# Editing a minibinder against leucine-rich melanocyte differentiation-associated protein-like

The target was leucine-rich melanocyte differentiation-associated protein-like: MDEGHRVSLAFHDLTEIPQNAVSKFATKAEVLDLSHNQISDLRCLESFSKVHTLILDNNNIKSHVKFPSLPSVTTLWVNRNRISNLTVFVETVSRAFPDLRYLSMMNNPAAPSFFNGGSYEQYLDYRHYVISQLPKLTMLDDKEIPLSERQEGEKIYKHLLTRKSSKSKRRSPKKSRQASSSSSRRSVKGDVDLPSLEQLSSGSPAR

The starting minibinder was: PRDFSEDAYILTPEEREQIRAGLAEVLPKLSGERRPRVAAAFDEIVGNPDLTARAKMNRVSLFLWE

In silico complex, binder last:
Amino acid sequence: MDEGHRVSLAFHDLTEIPQNAVSKFATKAEVLDLSHNQISDLRCLESFSKVHTLILDNNNIKSHVKFPSLPSVTTLWVNRNRISNLTVFVETVSRAFPDLRYLSMMNNPAAPSFFNGGSYEQYLDYRHYVISQLPKLTMLDDKEIPLSERQEGEKIYKHLLTRKSSKSKRRSPKKSRQASSSSSRRSVKGDVDLPSLEQLSSGSPAR
Amino acid sequence: PRDFSEDAYILTPEEREQIRAGLAEVLPKLSGERRPRVAAAFDEIVGNPDLTARAKMNRVSLFLWE
């Protein structure tokens, strides 16, 4: 009969969740607060099947963090971590949390801000990208996502969704082509127009 | 989301310094008329008790780009 079961392990200098805490709370926790620790590996969360709100602010999470699949999670806070590669992180999030509605990842290198040398244009591109990859997202970084912003992000990045699903597709079945021409031997070369990959932390390039 | 501790609403010394350095960079570039309006808007954000420290930082960042 417990509804809204909230568990806080914040400020315990954790590098991972202790097994006794997993045993005690995993099947009950609906809101799990792990903020202000030193966590960098989250695979221990796989037992937390009822969690819908996961709070990981102020930890040591990096872009390649491995989340288990947690389909009940709709709210994820990862502010003040060490996430530097936006595409890697968002791909992982989209797979682990298919119903994510609220994401906050402010104060990470991958989230452009005035304070990390980002430009407003890079910030807008960041929002468009994240919105395009998380189809159920309604709020990003404490700011609602208007329909127009979602439509714009989907327009800009729609091809990446298709490309993600067809990653290994090759065109090798066509063997009779002329080999000499400069025809696109590679179906896409440098088709990475995500300023977020390296430009989030670099200065403004020449336009 | 209900915040977890009151420390989430308190700017760290580092965050306060980032805000002040950012403001010091932007204010001299503003016209005399805009400068007081910017300072007042800035004070409203930083002094808002309903904003977490991270939300303050995000709003200040957006504001400084303006």
């Amino acid at each position: 009969m417990d509804e809204g079961h909230r568990v806080s392990l914040a400020f315990h200098d954790l590098t991972e969740i202790p097994q006794n805490a997993v045993s005690k709370f995993a099947t009950k926790a609906e809101v799990l607060d792990l903020s202000h620790n030193q966590i960098s590996d989250l695979r221990c969360l796989e037992s937390f099947s009822k969690v819908h709100t996961l709070i990981l602010d102020n930890n040591n999470i990096k872009s390649h963090v491995k989340f288990p699949s947690l389909p009940s999670v709709t709210t994820l806070w990862v502010n003040r971590n060490r996430i530097s590669n936006l595409t890697v992180f968002v791909e992982t999030v989209s797979r682990a949390f298919p119903d994510l509605r609220y994401l906050s990842m402010m104060n990470n290198p991958a989230a452009p801000s005035f304070f990390n040398g980002g430009s407003y244009e890079q910030y807008l591109d960041y929002r468009h990208y994240v919105i395009s990859q998380l189809p159920k997202l309604t709020m990003l970084d404490d700011k609602e996502i208007p329909l127009s912003e979602r439509q714009e992000g989907e327009k800009i990045y729609k091809h990446l969704l298709t490309r993600k699903s067809s990653k290994s597709k090759r065109r090798s079945p066509k063997k009779s082509r002329q080999a000499s021409s400069s025809s696109s031997r590679r179906s896409v070369k440098g088709d990475v127009d995500l300023p977020s990959l390296e430009q989030l932390s670099s200065g403004s390039p020449a336009r | 989301p209900r915040d977890f501790s009151e420390d989430a609403y308190i700017l760290t010394p580092e965050e306060r310094e980032q805000i002040r350095a950012g403001l010091a960079e932007v204010l001299p570039k503003l016209s005399g008329e805009r400068r007081p309006r910017v300072a007042a808007a800035f004070d409203e954000i930083v002094g808002n008790p309903d904003l977490t420290a991270r939300a303050k930082m995000n709003r200040v960042s957006l504001f400084l780009w303006e």

All structures and binding outcomes here were computed, and none was measured.

## 1. Phenylalanine 4 to proline

Predicted engagement of the target intensified with phenylalanine 4 to proline. In the binder's first helix, Phe4 had grazed the target's Asp33 and Ser35, while Pro4 only brushed its Arg6. Such faint contacts hardly explain the gain, though proline's rigid ring may have suited the start of a helix. This variant became the reference, the design to build on and beat.

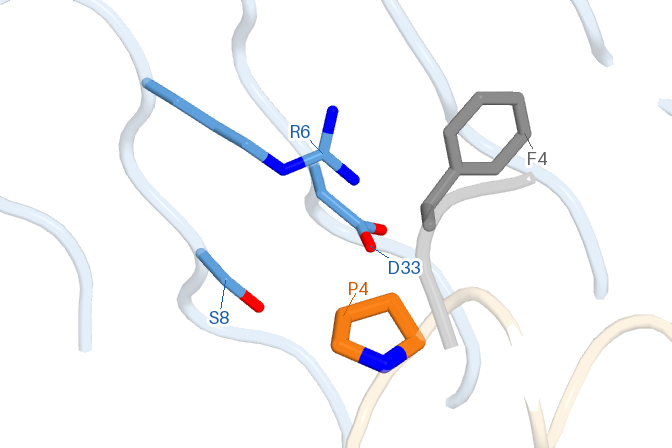
Phenylalanine 4 to proline, with the old side chain in gray overlaid on the new pose, the new one in orange, and target Arg6, Ser8 and Asp33 in blue. Only one of the repeated predictions is pictured each time, with dashes for its possible hydrogen bonds; the text goes by what most predictions agree on, which may be fewer bonds.

## 2. Arginine 54 to aspartate

The binder bearing arginine 54 to aspartate was predicted to engage the target more tightly than the reference did. Arg54, in the fourth helix, had lain against the target's Trp77, Asn79 and Met106 and formed a salt bridge with its Asp142. The binder repositioned, and Asp54 kept the Asn79 and Met106 contacts while pairing with the target's Arg80. A negative charge probably suited the neighborhood of that arginine better than another positive one. The edit was carried forward.

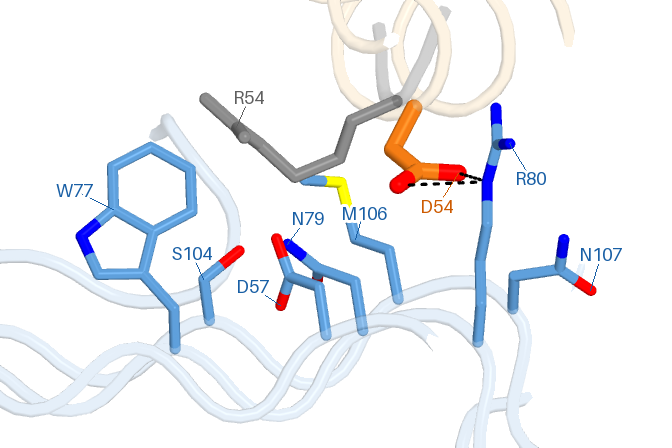
Arginine 54 to aspartate, with target Trp77, Asn79, Arg80 and Met106.

## 3. Glutamate 66 to aspartate

With glutamate 66 to aspartate, predicted affinity probably stayed level with the reference. Glu66, at the binder's C-terminus, had no lasting partner on the target, and Asp66 only skimmed the target's Leu197 in an altered pose. Shortening the side chain while keeping its charge brought no evident benefit, so the reference stood.

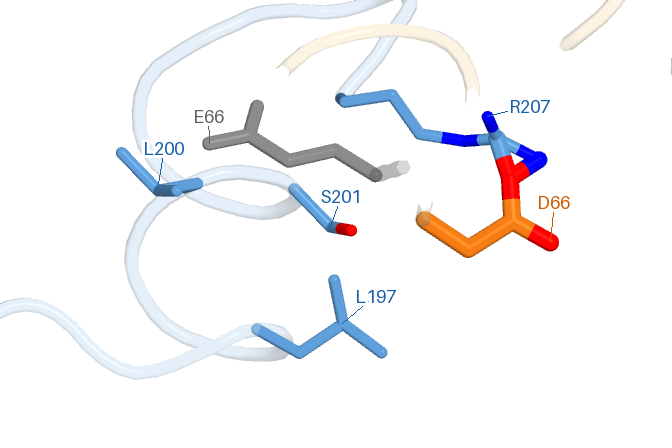
Glutamate 66 to aspartate, with target Leu197, Leu200, Ser201 and Arg207.

## 4. Glutamate 66 to glutamine

Modelled engagement strengthened with glutamate 66 to glutamine. The binder settled differently, but neither side chain held on to the target, so the contacts leave the gain unexplained. Since aspartate had made no difference, losing the side chain's negative charge may have been what mattered. Gln66 joined the reference.

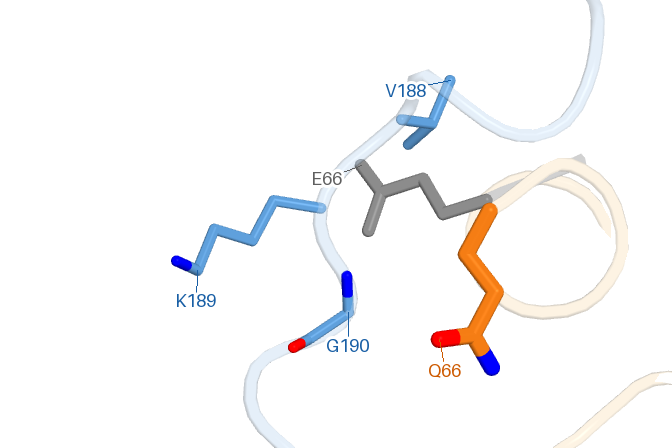
Glutamate 66 to glutamine, overlaid, with target Val188, Lys189 and Gly190.

## 5. Leucine 27 to valine

The binder carrying leucine 27 to valine was expected to hold the target about as tightly as the reference. The pose changed, but this second-helix position made no consistent contact with the target with either hydrophobic side chain. Leu27 stayed.

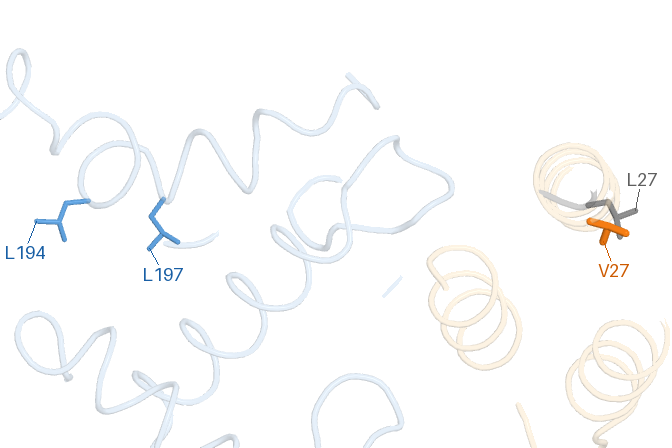
Leucine 27 to valine, with target Leu194 and Leu197.

## 6. Aspartate 7 to leucine

Computed affinity after aspartate 7 to leucine probably matched the reference. In the first helix, Asp7 had just reached the target's Phe11, whereas Leu7 rested against it. Leucine is a natural partner for an aromatic ring, but the fuller contact brought no clear advantage, and the edit was dropped.

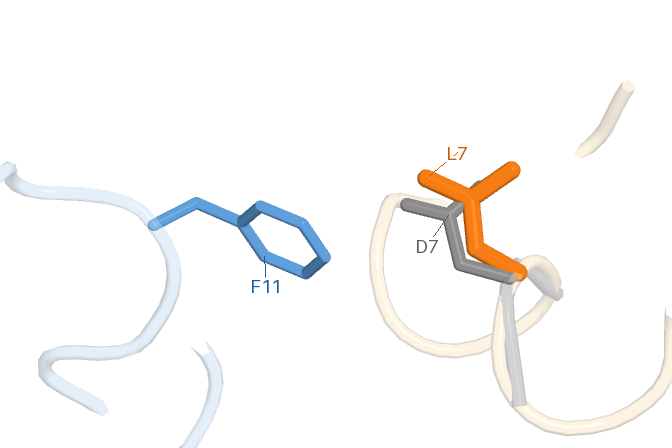
Aspartate 7 to leucine, overlaid, with target Phe11.

## 7. Alanine 41 to serine

Predicted engagement persisted essentially unchanged with alanine 41 to serine. Neither residue reliably reached the target from the third helix. As the binder moved, its Val26 lost contact with the target's Phe114, which suggests that this particular contact was dispensable. Ala41 was retained.

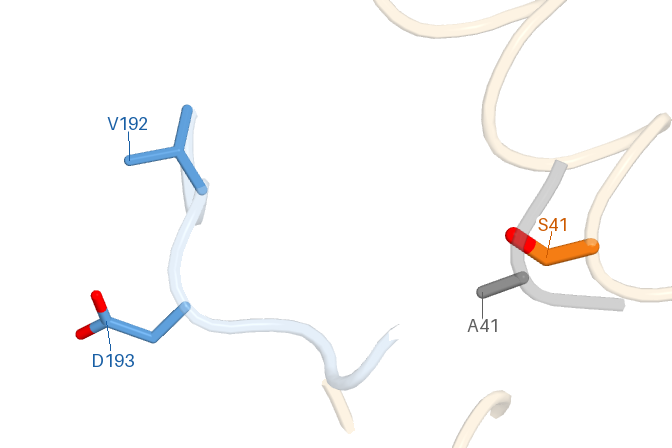
Alanine 41 to serine, with target Val192 and Asp193.

## 8. Isoleucine 10 to arginine

With isoleucine 10 to arginine, the binder was modelled as binding about as tightly as the reference. The edit put a positive charge in place of a hydrophobic loop residue, but neither found a stable partner on the target. It was not kept.

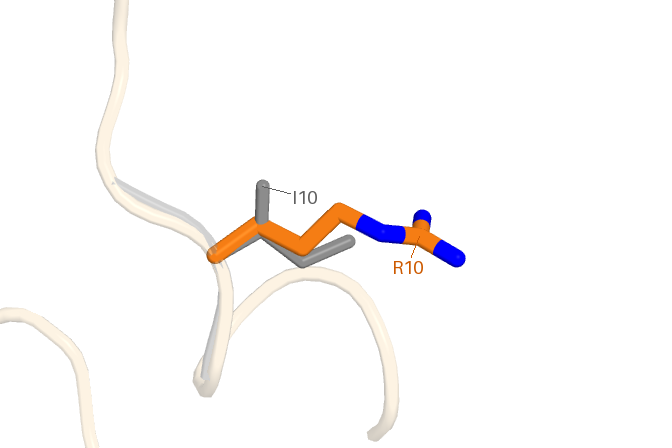
Isoleucine 10 to arginine, overlaid, with no target residue near enough to draw.

## 9. Proline 36 to asparagine

The proline 36 to asparagine variant probably remained level with the reference in predicted affinity. Asparagine allows a more flexible backbone and can form hydrogen bonds, yet this third-helix site had no persistent link to the target before or after. The reference kept Pro36.

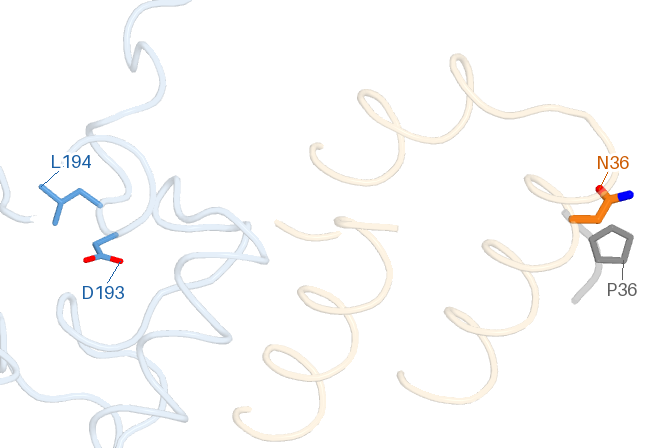
Proline 36 to asparagine, with target Asp193 and Leu194.

## 10. Leucine 23 to valine

Computed engagement held roughly steady with leucine 23 to valine. Leu23, in the second helix, had leaned on the target's Leu200, and the shorter valine lost that contact in a rearranged complex. This hydrophobic pairing apparently contributed little, or the movement compensated for it. The edit was set aside.

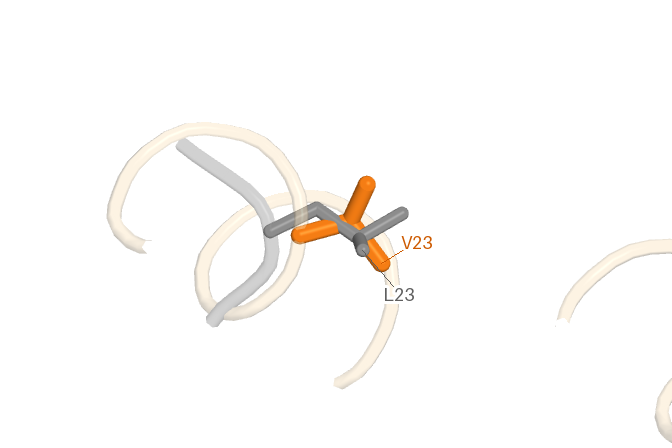
Leucine 23 to valine, overlaid, with no target residue within drawing range.

## 11. Glutamine 18 to glutamate

The binder bearing glutamine 18 to glutamate was predicted to grip the target about as firmly as the reference. Both residues lay against the target's Phe115 from the second helix, plausibly because they are so similar in shape. Elsewhere, the binder's Asp54 gained a hydrogen bond to the target's Asn107, without evident net benefit. Gln18 stayed.

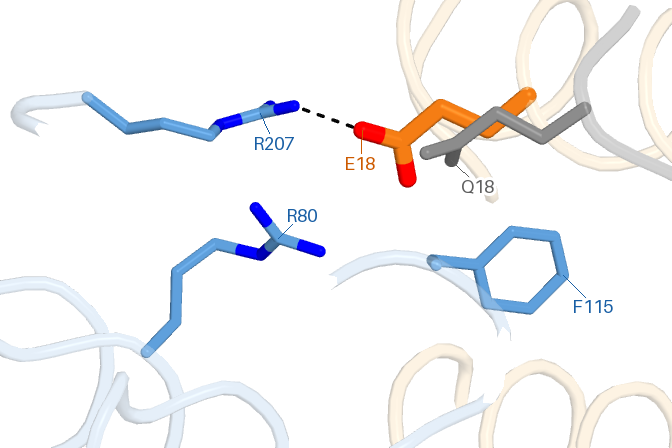
Glutamine 18 to glutamate, with target Arg80, Phe115 and Arg207.

## 12. Alanine 55 to methionine

Modelled affinity with alanine 55 to methionine was probably on a par with the reference. Ala55, in the fourth helix, had touched the target's Asp142, and the longer methionine also reached its Trp77. Meanwhile, the binder's Asp54 gained a hydrogen bond to target Asn107 but came away from target Met106. These changes may have cancelled out, and the edit was not adopted.

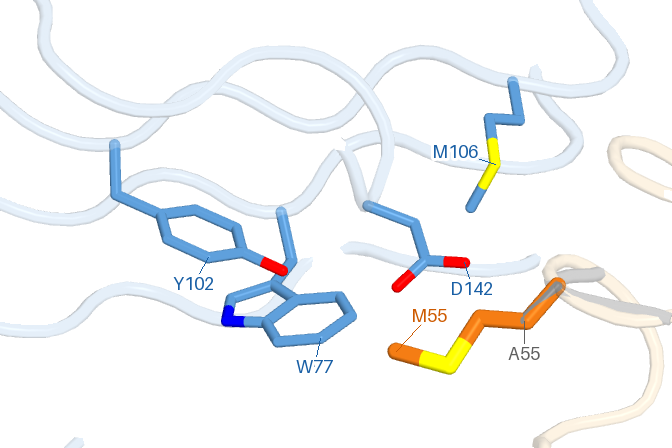
Alanine 55 to methionine, overlaid, with target Trp77, Tyr102, Met106 and Asp142.

## 13. Arginine 2 to valine

Predicted engagement was much the same after arginine 2 to valine. Near the binder's N-terminus, Arg2 had sat close to another positive charge, the target's Arg207, while Val2 settled against the target's Trp77. Trading possible repulsion for a hydrophobic contact looked favorable, but a loose chain end may have been too mobile to profit. The reference was unchanged.

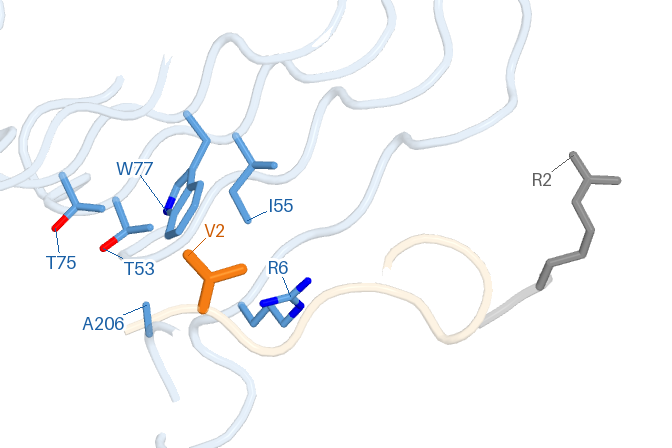
Arginine 2 to valine, overlaid, with target Arg6, Ile55, Thr75 and Trp77.

## 14. Proline 36 to tyrosine

The binder with proline 36 to tyrosine was expected to bind about as tightly as the reference. Even a large aromatic ring found no lasting hold on the target from this part of the third helix. Together with the asparagine variant, this suggested a tolerant position. Pro36 remained.

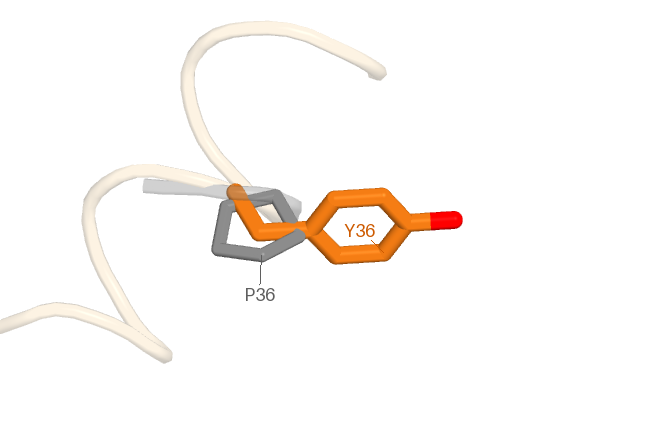
Proline 36 to tyrosine, overlaid, with no target residue close enough to show.

## 15. Aspartate 54 to glutamate

With aspartate 54 to glutamate, computed affinity probably stayed level with the reference. Glu54 preserved the contacts with the target's Asn79 and Met106 and the salt bridge to its Arg80. It also avoided aspartate's close approach to the target's negatively charged Asp57, to no clear advantage. Charge therefore seemed to matter more than length here, and Asp54 was kept.

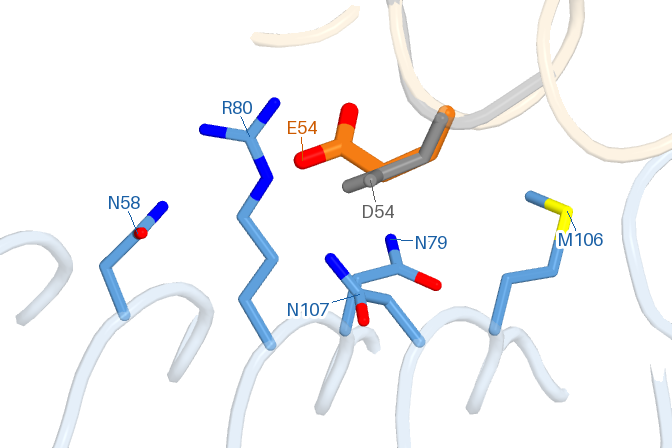
Aspartate 54 to glutamate, with target Asn79, Arg80, Met106 and Asn107.

## 16. Arginine 20 to lysine

Modelled engagement hardly changed with arginine 20 to lysine. The edit conserved a positive charge in the second helix, and neither residue made sustained contact with the target. The new pose brought the binder's Asp3 near the target's Asp57, with no apparent net penalty from the like charges. Arg20 stayed.

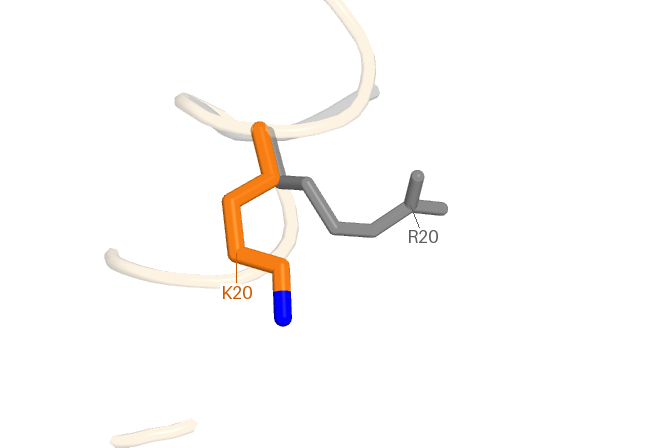
Arginine 20 to lysine, overlaid, with no target residue near enough to include.

## 17. Arginine 37 to glutamate

The binder carrying arginine 37 to glutamate was predicted to engage about as tightly as the reference. Neither side chain had a regular partner on the target, which may be why this third-helix site tolerated a charge reversal. The edit was left out.

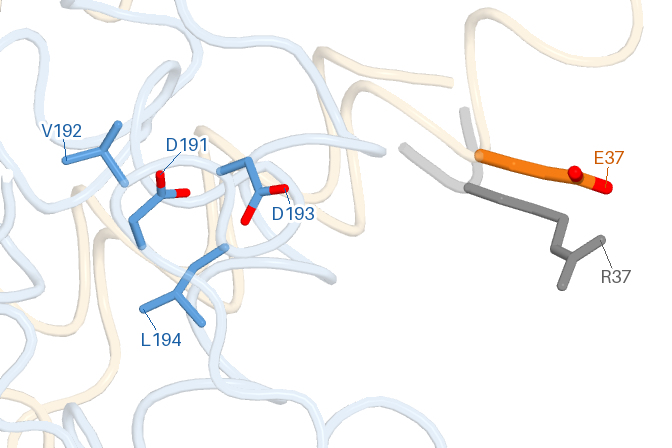
Arginine 37 to glutamate, with target Asp191, Val192, Asp193 and Leu194.

## 18. Phenylalanine 63 to leucine

With phenylalanine 63 to leucine, predicted affinity probably rose above the reference. Neither residue consistently touched the target, so direct contacts do not account for the result. The binder did move, and position 63 lay between its interface residues Leu62 and Leu64, so a smaller side chain may have let the fourth helix seat better. The edit was kept.

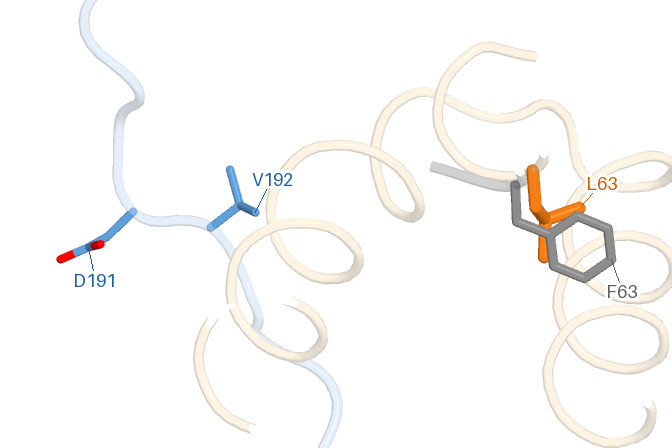
Phenylalanine 63 to leucine, with target Asp191 and Val192.

## What this target wants from a binder

The best design combined phenylalanine 4 to proline, arginine 54 to aspartate, glutamate 66 to glutamine and phenylalanine 63 to leucine. It ranked far above the start in the predictions, and its interface was modelled with confidence.

Its sequence was: PRDPSEDAYILTPEEREQIRAGLAEVLPKLSGERRPRVAAAFDEIVGNPDLTADAKMNRVSLLLWQ

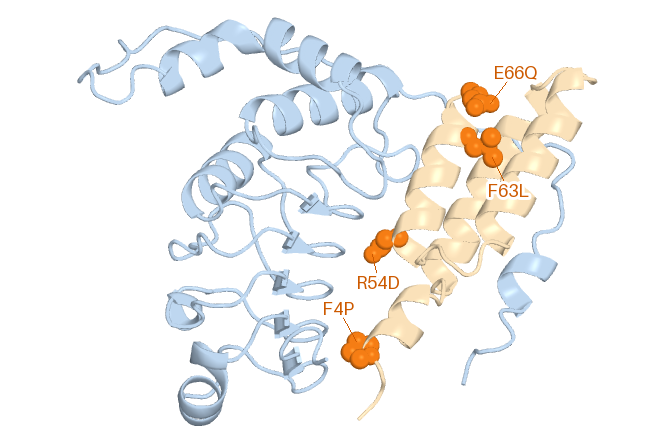
The final complex, with the target in pale blue, the binder in pale orange and side chains that differ from the start as orange spheres.

The predictions favored an interface centered on the binder's fourth helix. Its hydrophobic Met57, Val60 and Leu64 gathered around the target's Phe115, and its Ser61 hydrogen-bonded to the backbone of target Phe114. The binder's large aromatic Trp65 lay against target Phe114, Tyr120 and Tyr123 and hydrogen-bonded to the backbone of target Gly118, while binder Leu62 met the same tyrosines. The target's Asp142 took a hydrogen bond from binder Asn58 and a salt bridge from binder Arg59. Beyond that helix, the binder's Glu15 paired with target Arg80, and its Ile19, Phe42 and Val46 covered target Leu200. None of these binder positions was edited, so their roles rest on the modelled structure alone.

Among the edited positions, the predictions favored an acidic side chain of either length at 54, facing the target's Arg80. For less clear reasons, they also favored proline at 4, leucine at 63 and neutral glutamine at 66. They argued against arginine at 54, phenylalanine at 4 or 63, and an acidic side chain at 66. Extra hydrophobic contact at 2, 7 or 55 brought no clear predicted gain.